The starting design is a 66-residue helical minibinder that rests mainly its first helix against a YlxR domain-containing protein from Alphaproteobacteria. All structures and binding effects described here are computed, not measured.

Target sequence: MGAEAAPERDMDAGPADKAAAERTCALTRQPLTPDEGLRFVVAPDGSIVPDVGRRLPGRGVWLSNSCSVVAEAARKGVFQRSLKRPVTVPEDLPDLVENLLVKRVIEALSLANKAGLVTTGFTKVEITVQRGTCAFLLHASDAAEDGVSKLDRKFAAIQASSEAGSAGNSLEKPNTEQLRQLVWDCLSSAELSLAMGRSNVVHAALARGGVATRFSREAERLRRYRAPTSAHATREPGSRARSEQA

Starting binder: MKTKKQKELLETIMFLLFAYGDNLTDDEKAELEAFLNAGYTDEELEKFVKKESKKAKKIYKRVKKQ

Folding the sequences together gives this model.
Amino acid sequence: MGAEAAPERDMDAGPADKAAAERTCALTRQPLTPDEGLRFVVAPDGSIVPDVGRRLPGRGVWLSNSCSVVAEAARKGVFQRSLKRPVTVPEDLPDLVENLLVKRVIEALSLANKAGLVTTGFTKVEITVQRGTCAFLLHASDAAEDGVSKLDRKFAAIQASSEAGSAGNSLEKPNTEQLRQLVWDCLSSAELSLAMGRSNVVHAALARGGVATRFSREAERLRRYRAPTSAHATREPGSRARSEQA
Amino acid sequence: MKTKKQKELLETIMFLLFAYGDNLTDDEKAELEAFLNAGYTDEELEKFVKKESKKAKKIYKRVKKQ
Repeated sequence: MGAEAAPERDMDAGPADKAAAERTCALTRQPLTPDEGLRFVVAPDGSIVPDVGRRLPGRGVWLSNSCSVVAEAARKGVFQRSLKRPVTVPEDLPDLVENLLVKRVIEALSLANKAGLVTTGFTKVEITVQRGTCAFLLHASDAAEDGVSKLDRKFAAIQASSEAGSAGNSLEKPNTEQLRQLVWDCLSSAELSLAMGRSNVVHAALARGGVATRFSREAERLRRYRAPTSAHATREPGSRARSEQA
Repeated sequence: MKTKKQKELLETIMFLLFAYGDNLTDDEKAELEAFLNAGYTDEELEKFVKKESKKAKKIYKRVKKQ
């Protein structure tokens, strides 16, 4: 009864297929939205190809946005089973997905830089944070702890000041989840430097804007992909979190 | 309605651009993007499909050898 009606929820008929707005992960059977999941298609040569931008033709297989889920789906033959045909699954499929997501983050940051929204350099970033014009604070995943901690404390203080003006001042430290949405460490110094066209970029401040919001969305997608499912909560800001997911 | 050959051409171009773009020369990428963005009708596509399919398949074979 129900099972016969559900099989297409882990697949689509093509990149424009809106017939099932809600999807199901082909491995875990958990619900996902297309914006938060990962789409995979079969290339003309029979190989599985990730389609992180939802632009590739053909039937798509959907998985949760998680490196471990992608790796397990490859090991368990989920793609062949869902598609009911032989496929070639690249051994490095989880790395291919990660590289595509990193590329998207770099491209979004590059666009923000070209739009004049990015400040780099520790002192300039510190000033921008103090002025309250930093919407997103970025650290290289390989940045030294001292610099990260200093900027994070200053940024958190400014965020608390801003919110206290309405909610009573006492307040406390900014919500950990709120700061998690504003502070990003998903790119190495090399990757940040590539995005900026500069050398040795370790810290950056993004001003508010549509392209900066696009960056945060792409960066969150990458962060979720890399996140370990069981250890996620213990890796919040305030622990060794800054370098853990490089 | 598009023919099988027209669908195969467009699909091959989309894979070249969106999955294997890093393996394309700048000229190949520009040409394929221009073709896809031209918005040809089915009748217009029919004029090009034989020639463009040969071109796209040659590029695809080269890209997959890497």

On the binder's first helix, Phe15 lies against the target's Val41, Val42, Ala43, Pro44, Val49, Leu56 and Pro57. The binder's Glu11, Met14, Phe18 and Ala19 line the target loop from Arg55 to Pro57, while Asp22 forms a salt bridge with target Lys103. From the third helix, Tyr60 meets target Pro44 and Asp45, and Lys64 pairs with that aspartate. Each round edits the parent sequence, the best binder so far, which stays unless a variant beats it.

If p.Phe15Leu/p.Ala19Tyr/p.Tyr60Asn is made, the binder is predicted to bind worse. Two aromatic contacts shrink while a bulky ring replaces the methyl beside target Leu56. No reliable pose emerges, and the edits cannot be judged separately.

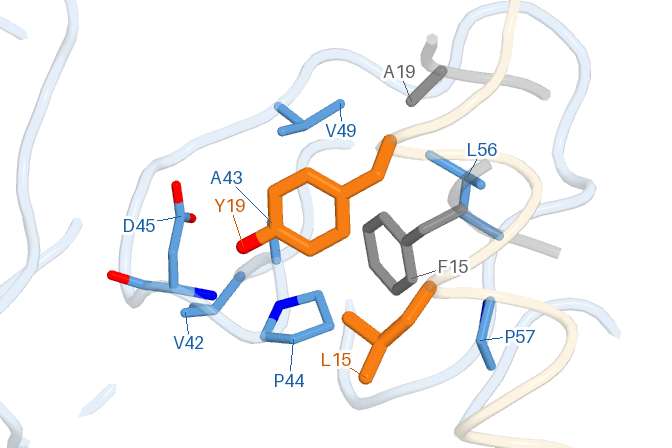
p.Phe15Leu/p.Ala19Tyr overlaid on the parent's pose near target Val49 and Leu56, with old side chains gray, new ones orange and target residues blue. Each close-up shows one of several predicted models, with close polar atoms joined by dashes; the description keeps to bonds found in a majority of the models.

As a variant of the parent sequence, p.Ala19Ile is a weaker predicted binder. A larger, branched side chain replaces the alanine touching target Leu56. It may crowd the neighboring binder Phe15, though the placement is too uncertain to tell.

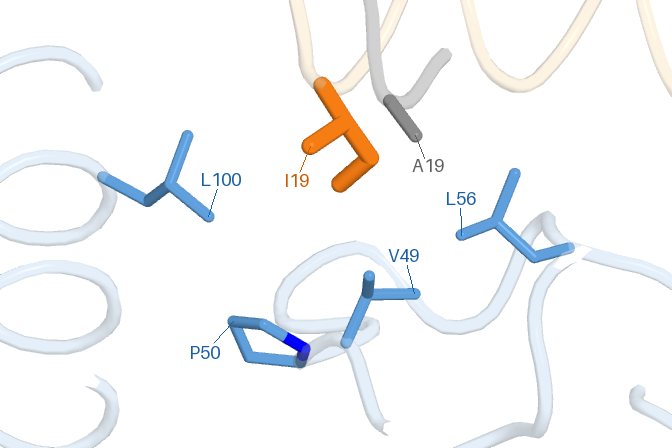
p.Ala19Ile with target Val49, Pro50, Leu56 and Leu100.

The computed effect of p.Phe15Val/p.Tyr60Arg/p.Lys64Val on binding is detrimental. The binder gives up two rings and its salt bridge to target Asp45. Arginine could in principle replace that charge, but no dependable pose shows it doing so.

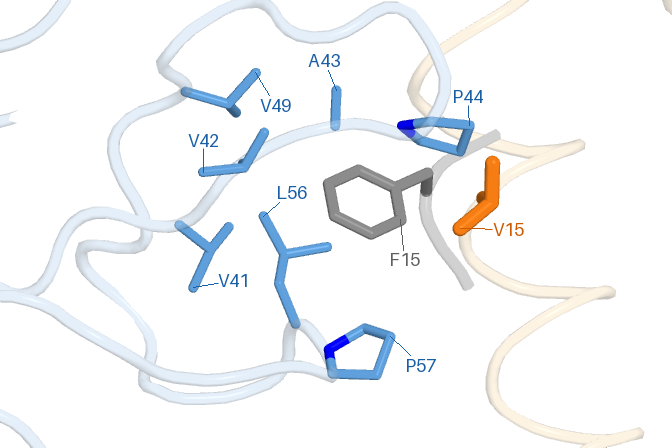
p.Phe15Val overlaid on the parent's pose near target Ala43, Val49 and Leu56.

For p.Glu11Arg/p.Phe15Val/p.Asp22Gln, the predicted verdict is worsened binding. The edits reverse a charge beside target Pro57, shrink the central side chain and neutralize the partner of target Lys103. Any could contribute, and the pose is unresolved.

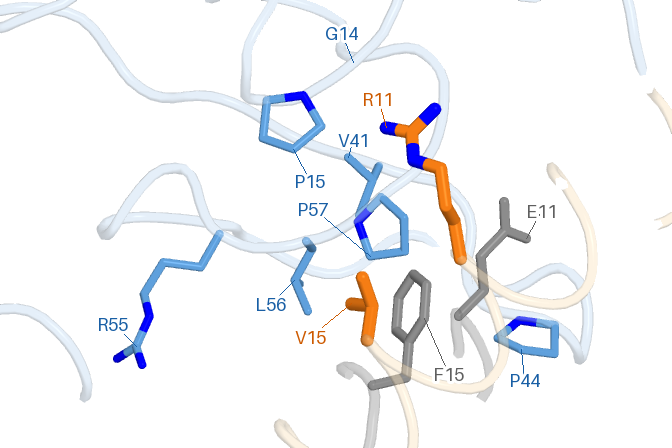
p.Glu11Arg/p.Phe15Val overlaid on the parent's pose near target Pro44, Leu56 and Pro57.

With p.Phe15Ile, the binder is expected to bind about equally well, so the parent stays. Isoleucine keeps only target Ala43, Val49 and Leu56, and the binder shifts. Its Glu8 takes over from Tyr60 at target Pro44, and its Tyr20 reaches target Leu96, but its Lys29 nears the like-charged target Lys103. Gains and losses seem to cancel.

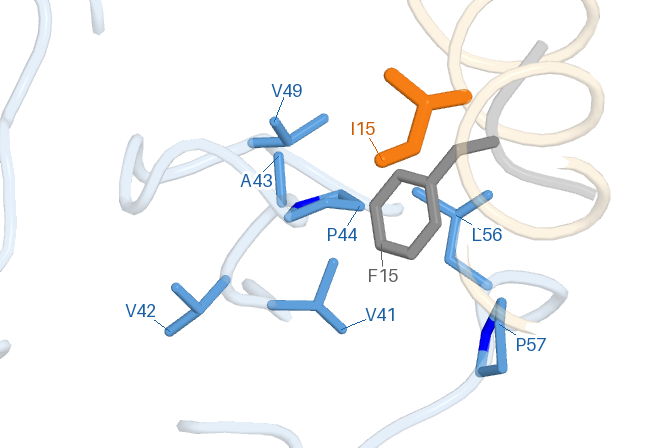
p.Phe15Ile with target Ala43, Pro44, Val49 and Leu56.

The variant p.Glu8Asp/p.Phe15Ile/p.Ala19Ile is a far stronger predicted binder and becomes the parent sequence. In a shifted pose, Ile15 holds target Ala43, Val49 and Leu56. Where alanine met only Leu56, Ile19 also reaches target Val49, Pro50, Leu96 and Leu100. The binder's Asp8 and Glu11 gain target Pro44, its Tyr20 gains Leu96, and its Tyr60 moves from Pro44 to Ala43.

Neither isoleucine helps alone, which suggests that trimming position 15 lets position 19 settle into the hydrophobic patch. The share due to Asp8 remains unknown.

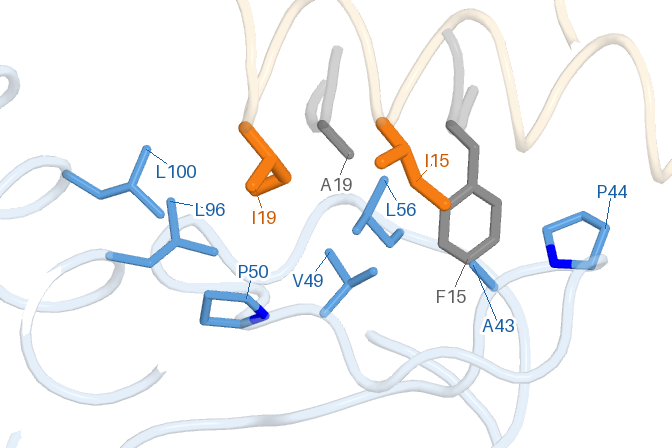
p.Phe15Ile/p.Ala19Ile with target Ala43, Val49, Pro50, Leu56, Leu96 and Leu100.

The modelled effect of p.Phe18Leu/p.Gly21Ala/p.Tyr60Gly is strongly detrimental, leaving no trustworthy pose. In the parent, Phe18 covers target Arg55 and Leu56, Gly21 grazes target Lys103, and Tyr60 contacts target Ala43 and Asp45 while hydrogen bonding to Ser47. Glycine can do none of the tyrosine's work and may loosen the helix, though it is not tested alone.

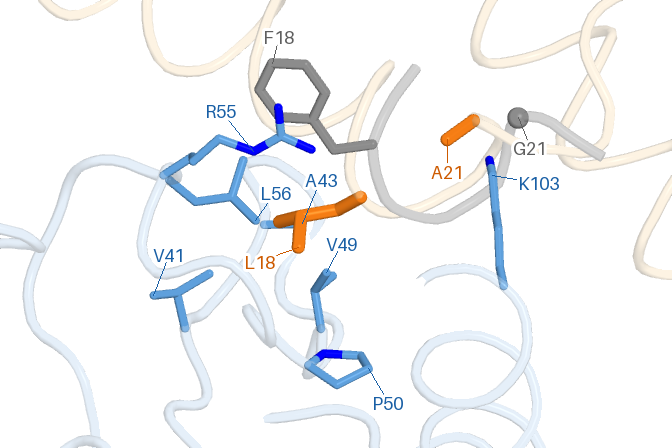
p.Phe18Leu/p.Gly21Ala overlaid on the parent's pose near target Arg55, Leu56 and Lys103.

The verdict on p.Met14Gln is improved predicted binding, and the edit is carried forward. Methionine lies against target Leu56 and Pro57, whereas glutamine only brushes them and Arg55. Lighter contact does not explain the gain, though a polar group may suit this edge of the site.

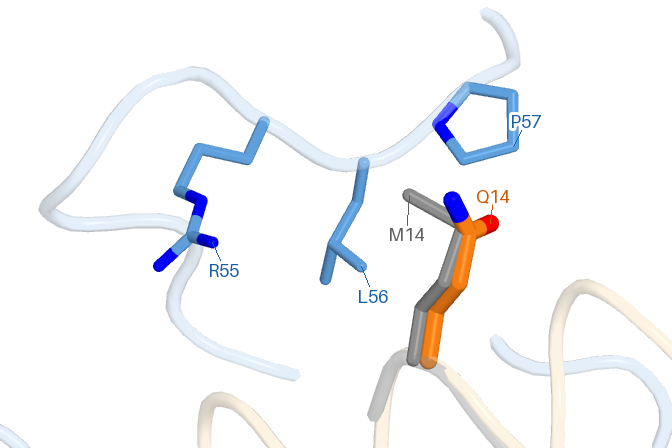
p.Met14Gln with target Arg55, Leu56 and Pro57.

If p.Asp8Trp/p.Gln14Met/p.Asp22Met is made, the binder is predicted to bind far worse. These edits put a large ring by target Pro44, undo the previous gain and remove the salt bridge to target Lys103. Without a credible pose, their roles remain unclear.

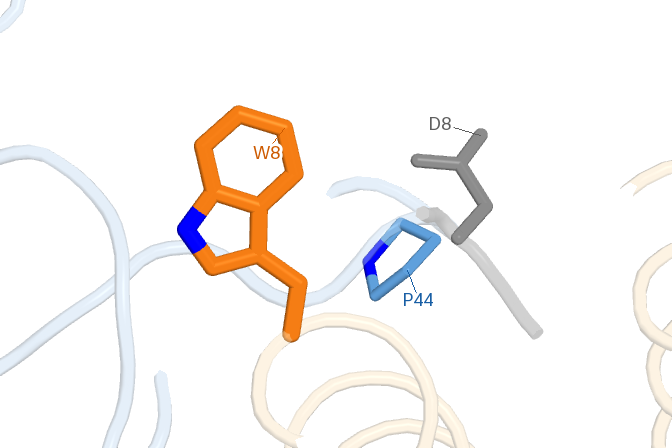
p.Asp8Trp overlaid on the parent's pose beside target Pro44.

As a variant of the parent, p.Ile19Tyr is a much weaker predicted binder and finds no convincing placement. A long ring with a polar tip probably fits poorly where isoleucine nestles among the target's Val49, Pro50 and leucines.

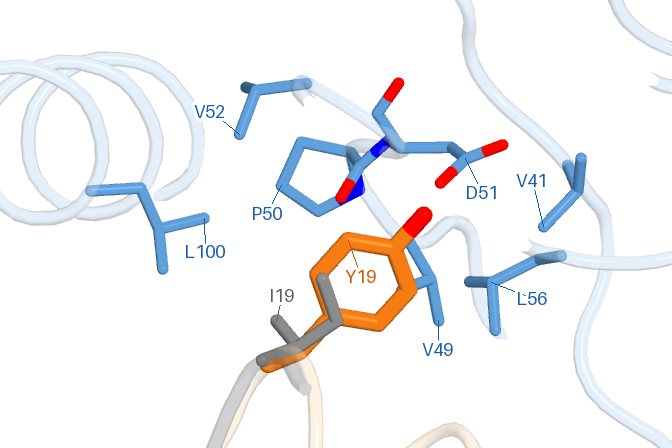
p.Ile19Tyr overlaid on the parent's pose near target Val49, Pro50, Leu56 and Leu100.

The predicted effect of p.Glu11Thr is favorable, and this variant becomes the parent. Both side chains touch target Pro44 and Pro57, so the contacts offer no explanation. A short, uncharged residue may simply sit more comfortably between two prolines.

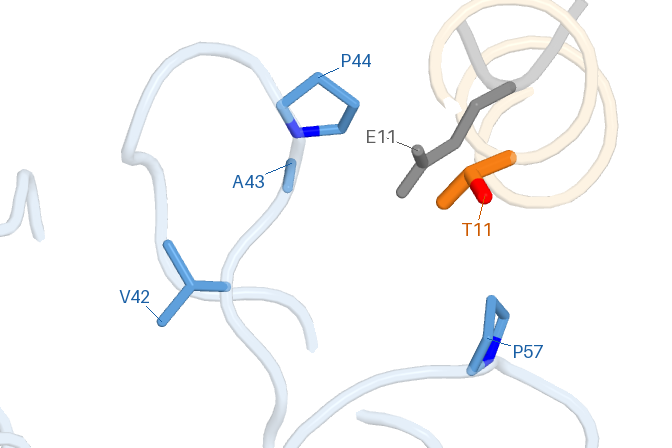
p.Glu11Thr with target Pro44 and Pro57.

For p.Ile19Leu, the computed verdict is sharply worsened binding. Leucine keeps target Val49, Pro50 and Leu100 but misses Leu56 and Leu96. The binder's Tyr20 also loses target Leu96, and its Tyr60 loses Ala43. Since the two residues are isomers, the position of the branch seems to matter.

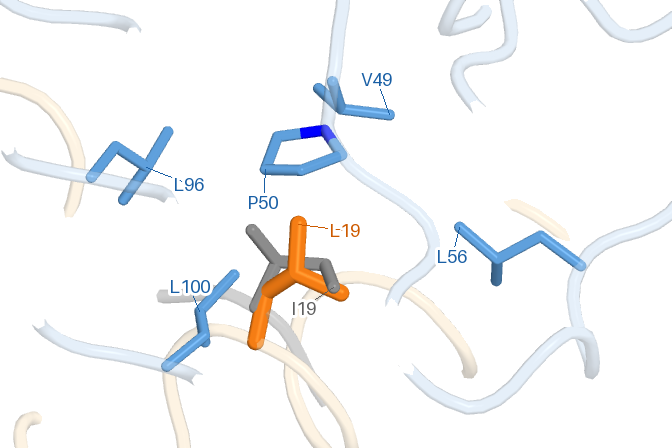
p.Ile19Leu with target Val49, Pro50, Leu56, Leu96 and Leu100.

With p.Ile15Trp, the binder is expected to bind far worse, and its pose becomes uncertain. Tryptophan is probably too bulky for the space among target Ala43, Val49 and Leu56, echoing the earlier pairing of Phe15 with Ile19.

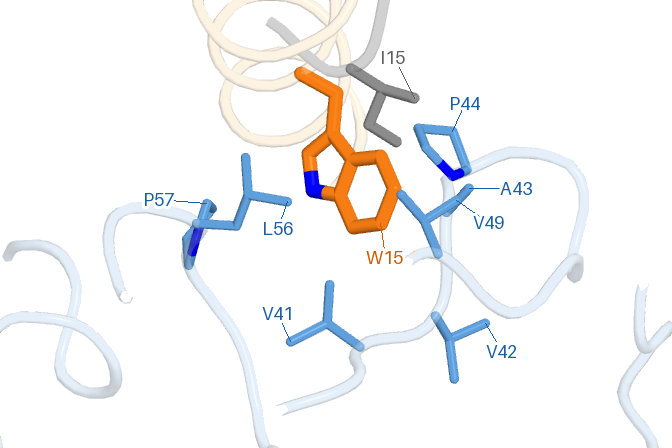
p.Ile15Trp with target Ala43, Val49 and Leu56.

The p.Ile19Met variant is a far weaker predicted binder than the parent. Methionine retains most of isoleucine's partners but misses target Leu56, and the binder's Tyr20 and Tyr60 again lose target Leu96 and Ala43. Like leucine, it lacks the branch near the backbone that may secure this fit.

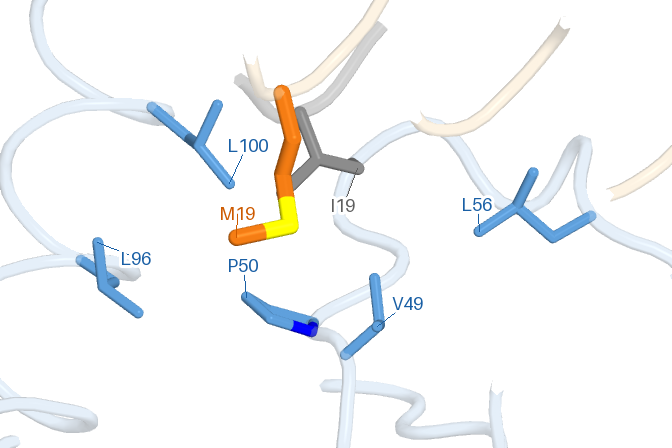
p.Ile19Met with target Val49, Pro50, Leu56, Leu96 and Leu100.

The effect of p.Phe18Leu/p.Ile19Leu/p.Lys64Glu on predicted binding is strongly detrimental. Leu18 still meets target Arg55 and Leu56, and Gln14 gains Leu56. However, Leu19 repeats its earlier losses, Tyr60 drops its hydrogen bond to target Ser47, and Glu64 faces target Asp45 with a like charge. Leu19 is very costly alone, so the other edits' effects are obscured.

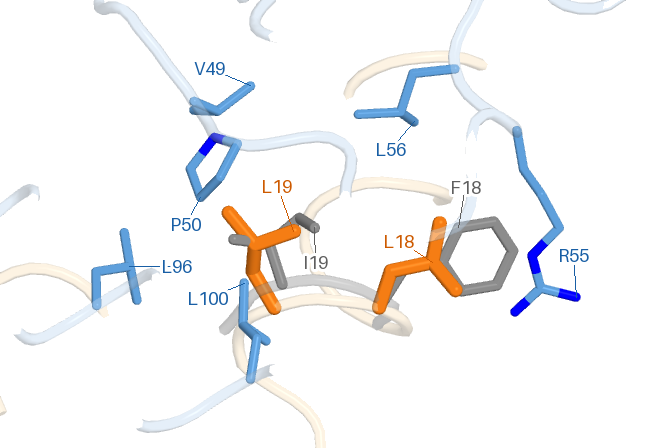
p.Phe18Leu/p.Ile19Leu with target Val49, Arg55, Leu56 and Leu100.

The modelled verdict on p.Phe18Val is worsened binding. Valine only skims target Arg55 and Leu100, where the ring covers Arg55 and Leu56. The binder's Gln14 picks up target Leu56 and a hydrogen bond to the Arg55 backbone, apparently too little to compensate.

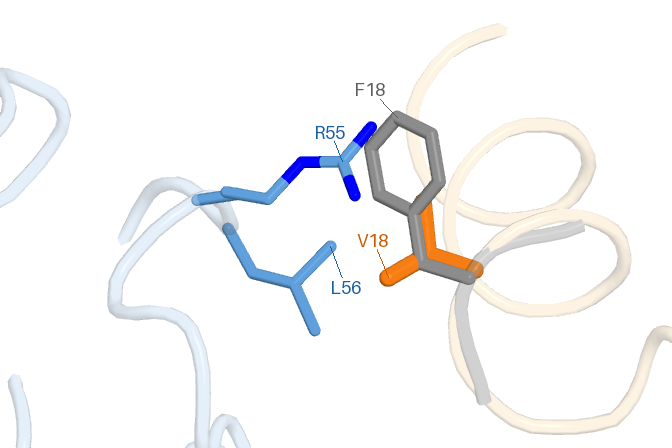
p.Phe18Val with target Arg55 and Leu56.

If p.Ile15Leu is made, the binder is predicted to bind far worse. Leucine keeps target Ala43 and Leu56 but loses Val49, and the pose shifts. Side-chain shape again appears to count for more than hydrophobicity alone.

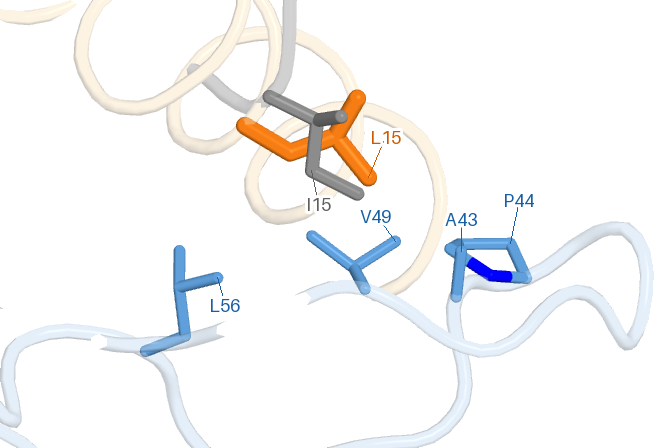
p.Ile15Leu with target Ala43, Val49 and Leu56.

The best design overall carries p.Glu8Asp/p.Glu11Thr/p.Met14Gln/p.Phe15Ile/p.Ala19Ile. It has a confidently modelled interface and is predicted to bind far better than the starting design.

Final binder: MKTKKQKDLLTTIQILLFIYGDNLTDDEKAELEAFLNAGYTDEELEKFVKKESKKAKKIYKRVKKQ

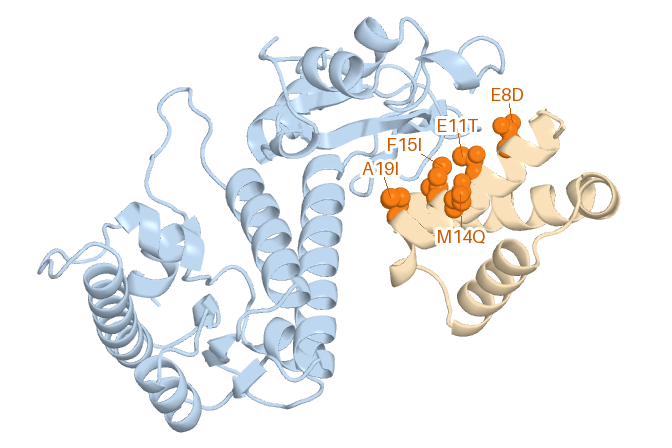
The final complex, with the target pale blue, the binder pale orange and side chains that differ from the start as orange spheres.

For this target, the predictions favor isoleucines at binder positions 15 and 19, introduced together. Ile15 sits against target Ala43, Val49 and Leu56, and Ile19 spans target Val49, Pro50, Leu56, Leu96 and Leu100. Around them, the predictions prefer phenylalanine to valine at binder position 18, over target Arg55 and Leu56, and uncharged polar residues at 11 and 14, beside target Pro57.

The favored design also sets Asp8 on target Pro44, Tyr20 on Leu96 and Tyr60 by Ala43, Asp45 and Ser47, with Asp22 and Lys64 pairing with target Lys103 and Asp45. None of these binder residues is edited alone, so their individual worth is less certain. Within this design, the predictions argue against large rings at 15 or 19, leucine at either, and methionine at 19.